A phenylalanine in a loop of the target, the Holliday junction resolvase RecU from Hungatella, lay at the centre of the site, with CDR1 and CDR2 of the starting nanobody gathered around it. All structures and binding effects described here were computed, and none was measured.

Target sequence: MVSNKTAGSRFEKEFAGILADHWFWVHLFQENKNGQPCDVIAMKNGRAYLIDCKDCQSEIFPLSRIEENQINAMILFSMMGNAPGMFAIRFPDRKIYLLQYTKLQELQEAGFKRINETVCRTQGIPLEQWLEWSDRDAGDNRE

Starting nanobody: DVQLQASGGGSVQAGGSLRLSCVASQNLSDSTFMGWYRQVPGSQRERVALILSDSPAYAGSVEGRFTISRDNAKNSIYLQMNNLKPEDSAVYYCRAFGSSDYWGQGTQVTVSS

The two are predicted to dock like this:
């Protein structure tokens, strides 16, 4: 039996549900297990995606929320031939943006300490736009 | 083609202030990095400050003393330089980069002790 209060409405569960609705194979890792510092692994169209979820409670996302162990896991994942790992960042208006870890490292190296929603939109991709791309590919393949 | 015009350089005594301006010939998108670099003869240009949308970034050597800002209505960025030191003496260049990469002509800053 899985139904319990620990399965409440958390961002990573909501995010995994959105991906599942768009025909991704999705697995939600349990938090802070040894060797697995990211929240979500997803697959579609022969591609795998490693994603960590960050629920941002303000208009400003501090880059200090990006953890070294998460980056190290994403680097290793990429070294295995996968797309760069991503952060899914939700803002208070409930919009979600995907940013590759490499973009966030570039911003940190450039000296940015904090970024706003506009930076996430322009340096990453809105989730809805990323999903539209994934649906178009899946639709084309079904014909 | 975009042109960047940098101005506001000059000579000042240590501890003084200067304000640099950079005007773009047309609007640049909010996905474009804009900022300031500096160069002394014989060295590579070094990043001083960047701004992306409303988010600034600074080199450690100028943090707390320099402030970058953006005025989209005037297609301009500014660098307010306070508590200037002799090691801040350099030619300062404005840059805009993203999908394209543009450099302004430099403006000389000279800080005497």
């Amino acid at each position: 039996m899985v139904s319990n209060k620990t399965a409440g409405s958390r961002f990573e569960k909501e995010f995994a549900g959105i991906l599942a609705d768009h025909w991704f194979w999705v697995h939600l890792f349990q938090e802070n297990k040894n060797g697995q510092p990211c929240d979500v692994i997803a697959m579609k169209n022969g591609r795998a995606y490693l994603i960590d979820c960050k629920d941002c409670q303000s208009e400003i996302f501090p880059l200090s929320r990006i953890e070294e162990n998460q980056i190290n896991a994403m680097i290793l994942f990429s070294m295995m031939g996968n797309a760069p790992g991503m952060f899914a960042i939700r803002f208070p208006d409930r919009k979600i943006y995907l940013l590759q870890y490499t973009k966030l490292q570039e911003l940190q190296e450039a000296g940015f300490k904090r970024i706003n929603e506009t930076v996430c939109r322009t340096q990453g991709i809105p989730l809805e736009q990323w999903l539209e791309w994934s649906d178009r590919d899946a639709g084309d393949n079904r014909e | 083609d975009v042109q960047l015009q940098a101005s506001g350089g000059g000579s000042v005594q240590a501890g003084g202030s200067l304000r640099l301006s950079c005007v773009a010939s047309q609007n640049l998108s909010d996905s474009t990095f804009m900022g300031w670099y500096r160069q002394v003869p014989g060295s590579q240009r070094e990043r001083v400050a960047l701004i992306l949308s409303d988010s600034p970034a600074y080199a450690g050597s100028v943090e707390g003393r320099f402030t970058i800002s953006r005025d989209n209505a005037k297609n301009s960025i500014y660098l307010q330089m306070n508590n200037l030191k002799p090691e801040d003496s350099a030619v300062y260049y404005c840059r805009a980069f993203g999908s394209s990469d543009y450099w302004g002509q430099g403006t000389q800053v000279t800080v005497s002790s």

Residues are numbered sequentially along each chain, not by an antibody scheme. The site comprised the target's loop G111–N116, including the central F112, together with nearby I60 and flanking helical residues.

## Mutant 1

L52D/S55G/P56A altered CDR2, where L52 rested against the target's F112, V119 and Q123, S55 touched F112, and P56 grazed it. The mutant ranked worse than the starting design and gave no reliable pose. Placing aspartate against a largely nonpolar patch may have been costly, although the edits were not separated.

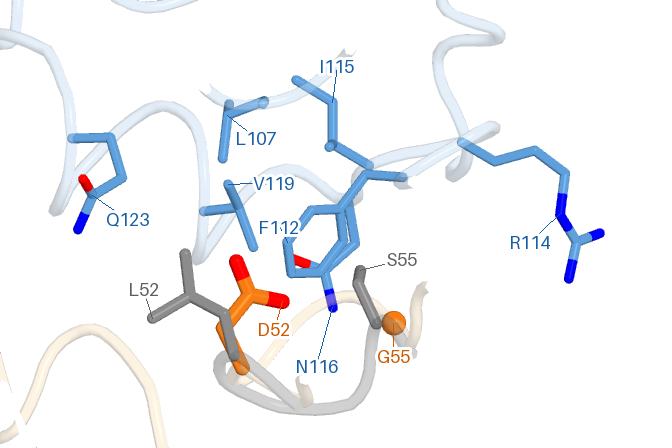
L52D and S55G laid onto the earlier pose near target F112, V119 and Q123, with old side chains gray, new ones orange and target residues blue. Throughout, dashed lines are the polar contacts of just the one model drawn; only those that persist from model to model count as bonds in the text.

## Mutant 2

A57F enlarged a CDR2 residue that lay against the target's G111 and F112. It underperformed the starting design in silico. Its binding position was uncertain, but so close an approach to the loop may leave little room for a ring.

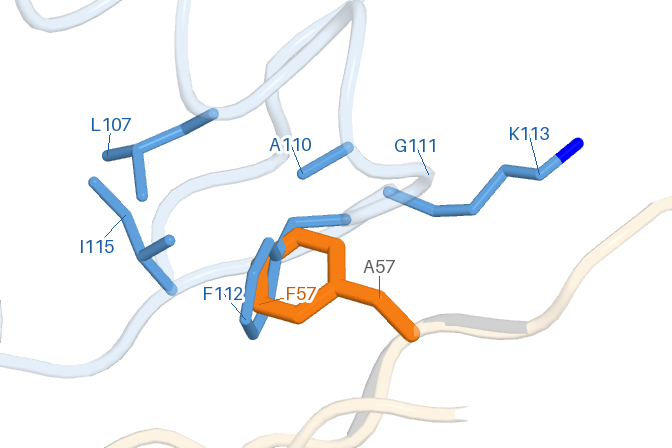
A57F laid onto the earlier pose beside target G111 and F112.

## Mutant 3

In CDR1, D30E/S31F/F33I replaced the residues contacting the target's T118 (D30), T122 (S31), and L107, F112 and Q123 (F33). This was a poorer predicted binder, without a dependable pose. Loss of aromatic packing at position 33 was one possible cause.

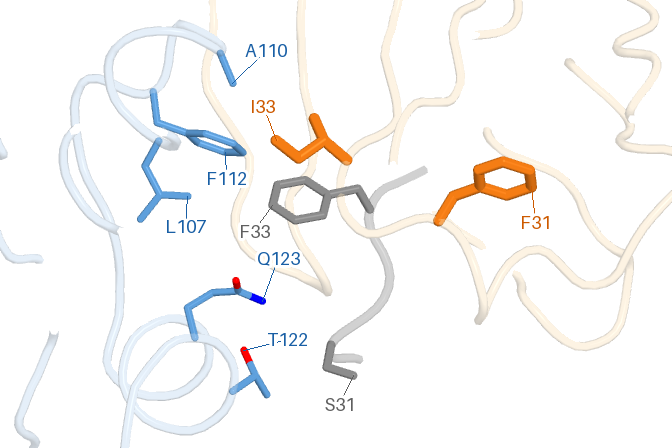
F33I and S31F near target L107, F112, T122 and Q123.

## Mutant 4

S55M lengthened a CDR2 side chain whose only target contact was F112. The mutant far outperformed the starting design in silico and became the running best. M55 reached the target's I60, F112, R114, I115, N116 and V119. Its flexible, nonpolar chain probably filled a recess that serine had left empty.

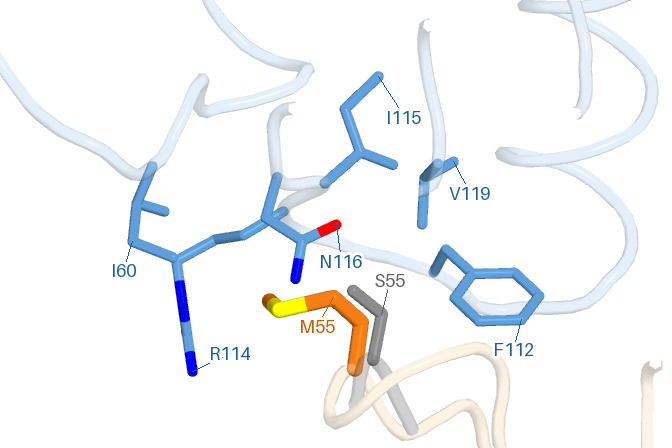
S55M among target I60, F112, R114, I115, N116 and V119.

## Mutant 5

S31Y/L50Q/M55Y changed the binder's S31, beside target T122, L50, against F112, and the newly installed M55. It ranked far worse than the running best, and no pose could be trusted. A rigid tyrosine may have fitted the methionine's recess badly, or glutamine may have been too polar for F112.

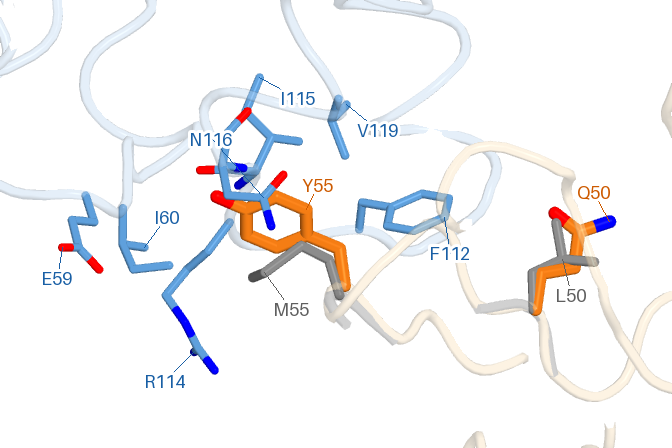
M55Y and L50Q laid onto the earlier pose near target I60, F112 and V119.

## Mutant 6

L52W put tryptophan in place of the CDR2 leucine touching the target's F112, V119 and Q123. The result was a much poorer predicted binder that could not be placed with confidence. Since tryptophan is also hydrophobic, its bulk was the likelier problem.

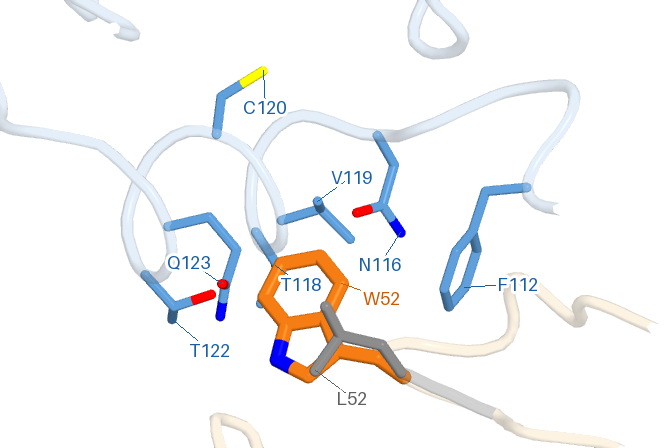
L52W laid onto the earlier pose near target F112, V119 and Q123.

## Mutant 7

S53A removed the hydroxyl from a CDR2 residue adjoining the target's T118. It ranked better and was carried forward with M55. A53 kept the same contact, so no new partner explained the gain. Alanine may simply have avoided burying an unpaired polar group.

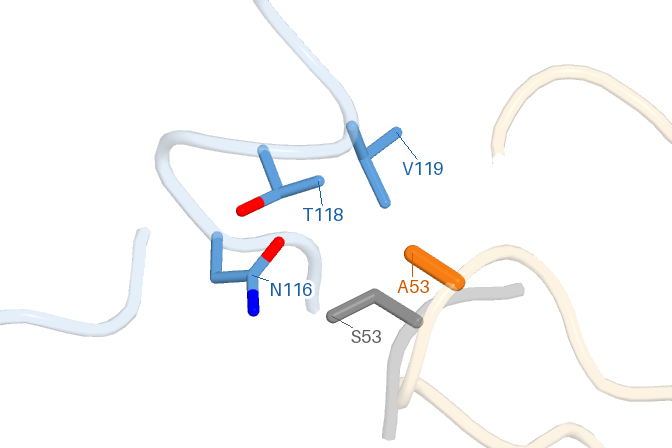
S53A near target N116, T118 and V119.

## Mutant 8

D30N/S31L/D54A spanned CDR1 and CDR2. D30 had touched the target's T118, S31 had met T122 and hydrogen-bonded to Q123 through the backbone, and D54 had hydrogen-bonded to N116. In silico, the mutant underperformed the running best by a wide margin, and its pose was unresolved. Alanine cannot make the side-chain bond to N116, which may have contributed.

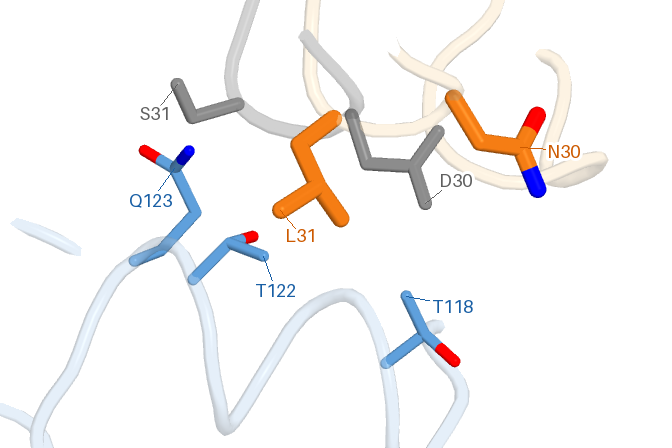
S31L and D30N near target T118, T122 and Q123.

## Mutant 9

D30Y exchanged the CDR1 aspartate on the target's T118 for an aromatic residue. It ranked worse than the running best. Y30 only brushed T118 and T122, suggesting that the ring found little to pack against.

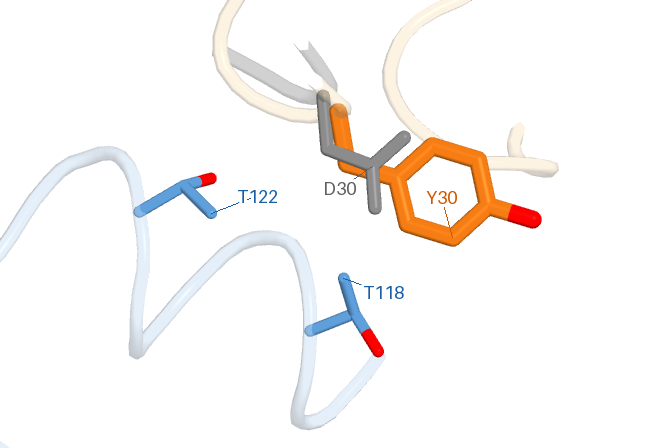
D30Y beside target T118 and T122.

## Mutant 10

A53Y/M55D/P56L rewrote the part of CDR2 in which A53 met the target's T118, M55 occupied the recess by F112, and P56 skimmed F112. This mutant was a far poorer predicted binder and yielded no credible pose. Both a charge in the recess and bulk at position 53 were plausible liabilities.

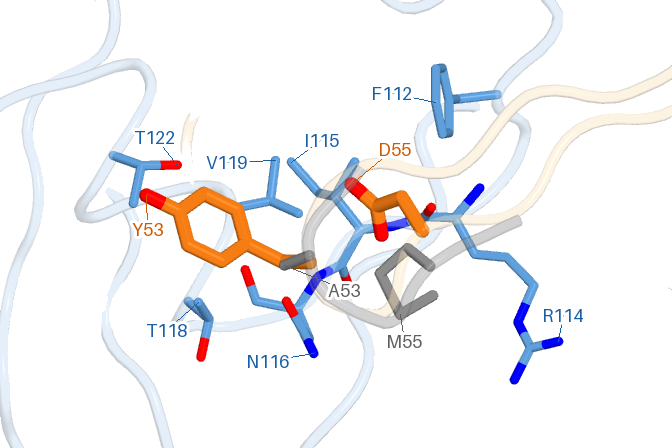
M55D and A53Y laid onto the earlier pose near target F112, I115, T118 and V119.

## Mutant 11

A53L extended the CDR2 side chain facing the target's T118. The mutant ranked far below the running best. L53 touched V119 and T122 as well as T118, but the binder's D30 lost its contact with T118. Leucine probably crowded a tight space and displaced its CDR1 neighbour.

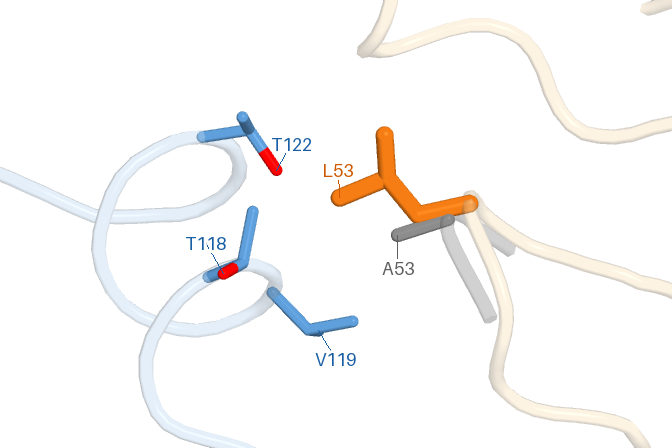
A53L against target T118, V119 and T122.

## Mutant 12

M55S restored the original serine where methionine had contacted the target's I60, F112, R114–N116 and V119. It greatly underperformed the running best in silico, and the model no longer settled on a pose. This mirrored mutant 4 and supported the inference that the recess needed filling.

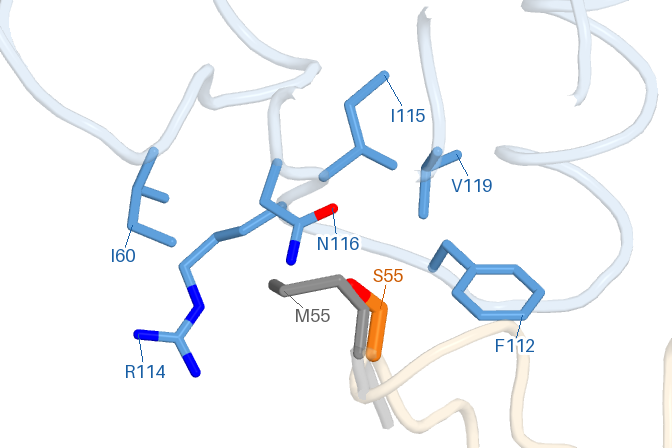
M55S near target I60, F112, R114, I115, N116 and V119.

## Mutant 13

P56F replaced the CDR2 proline at the fringe of the target's F112. A poorer predicted binder resulted. F56 made equally marginal contact, so the interface did not explain the decline; proline may have helped hold the shape of CDR2.

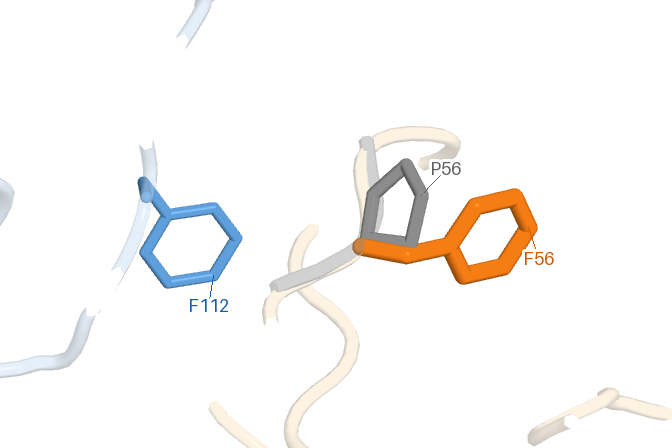
P56F near target F112.

## Mutant 14

D30L/F33Y/M34R revisited CDR1. D30 had touched the target's T118, F33 had lain against L107 and F112, and M34 had no persistent target contact. The mutant outperformed the running best in silico, and all three edits were retained.

Y33 preserved the L107 and F112 contacts, and it also met and hydrogen-bonded to E106. L30 only grazed T118 and T122, while R34 had no stable partner on the target. Pairing a hydroxyl with a carboxylate while keeping the ring was a plausible source of the gain, but no mutant isolated that edit.

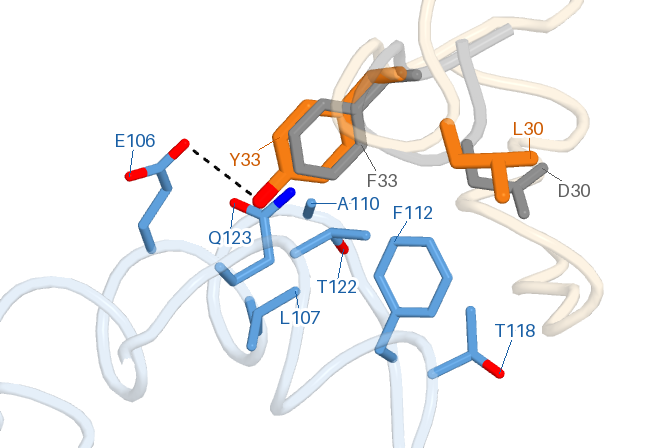
F33Y and D30L near target E106, L107, F112, T118 and T122.

## Mutant 15

S31T/A53V/D54E added a carbon or two at each position. S31 had made a backbone hydrogen bond with the target's Q123, A53 had touched T118, and D54 had hydrogen-bonded to N116. The combination ranked worse, leaving the running best unchanged. T31 contacted T122 but lacked the Q123 bond, V53 reached V119 as well as T118, and E54 kept the N116 bond. The lost bond or crowding at position 53 could have been responsible.

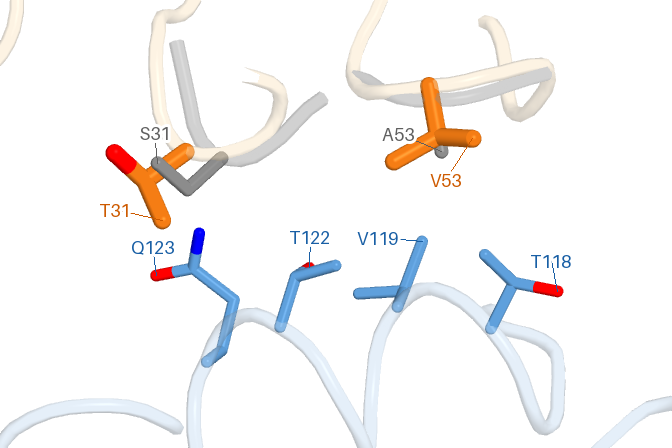
A53V and S31T near target T118, V119, T122 and Q123.

## Final design

The best design overall was mutant 14, carrying D30L/F33Y/M34R/S53A/S55M. It ranked far better than the starting nanobody, and its interface was predicted with confidence.

Final sequence: DVQLQASGGGSVQAGGSLRLSCVASQNLSLSTYRGWYRQVPGSQRERVALILADMPAYAGSVEGRFTISRDNAKNSIYLQMNNLKPEDSAVYYCRAFGSSDYWGQGTQVTVSS

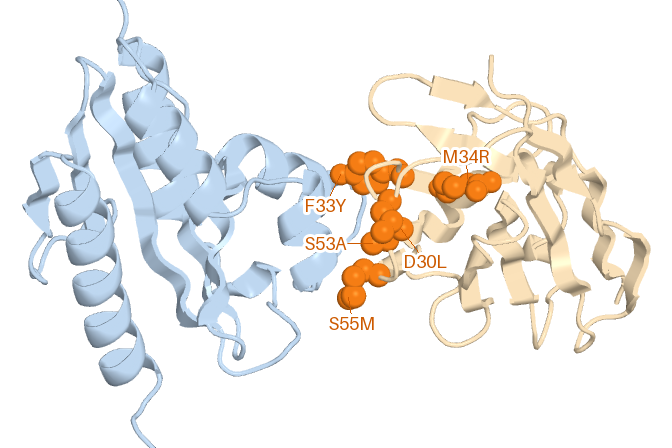
The final complex, with the target pale blue, the binder pale orange and side chains that differ from the start shown as orange spheres.

## What the predictions favored

The predictions favored nonpolar packing around the target's F112, supplied by the binder's Y33, L50, L52, M55 and A57. The clearest preference was for a long, flexible, hydrophobic side chain at position 55, reaching toward I60, I115 and V119. Leucine suited position 52, alanine suited 53 and 57, and proline outranked phenylalanine at 56.

Polar contacts ringed this core. The binder's Y33 hydrogen-bonded to the target's E106, D54 to N116, and S31 through the backbone to Q123. In the framework, R47 bonded to the backbone of target A110, and E63 formed a salt bridge with K113, although neither was varied.

The predictions argued against shortening M55, enlarging positions 52, 53 or 57, and placing tyrosine at 30. Charged or polar replacements in the core appeared only in combinations, all of which ranked worse. Added bulk was favored only where the target seemed to have room for it.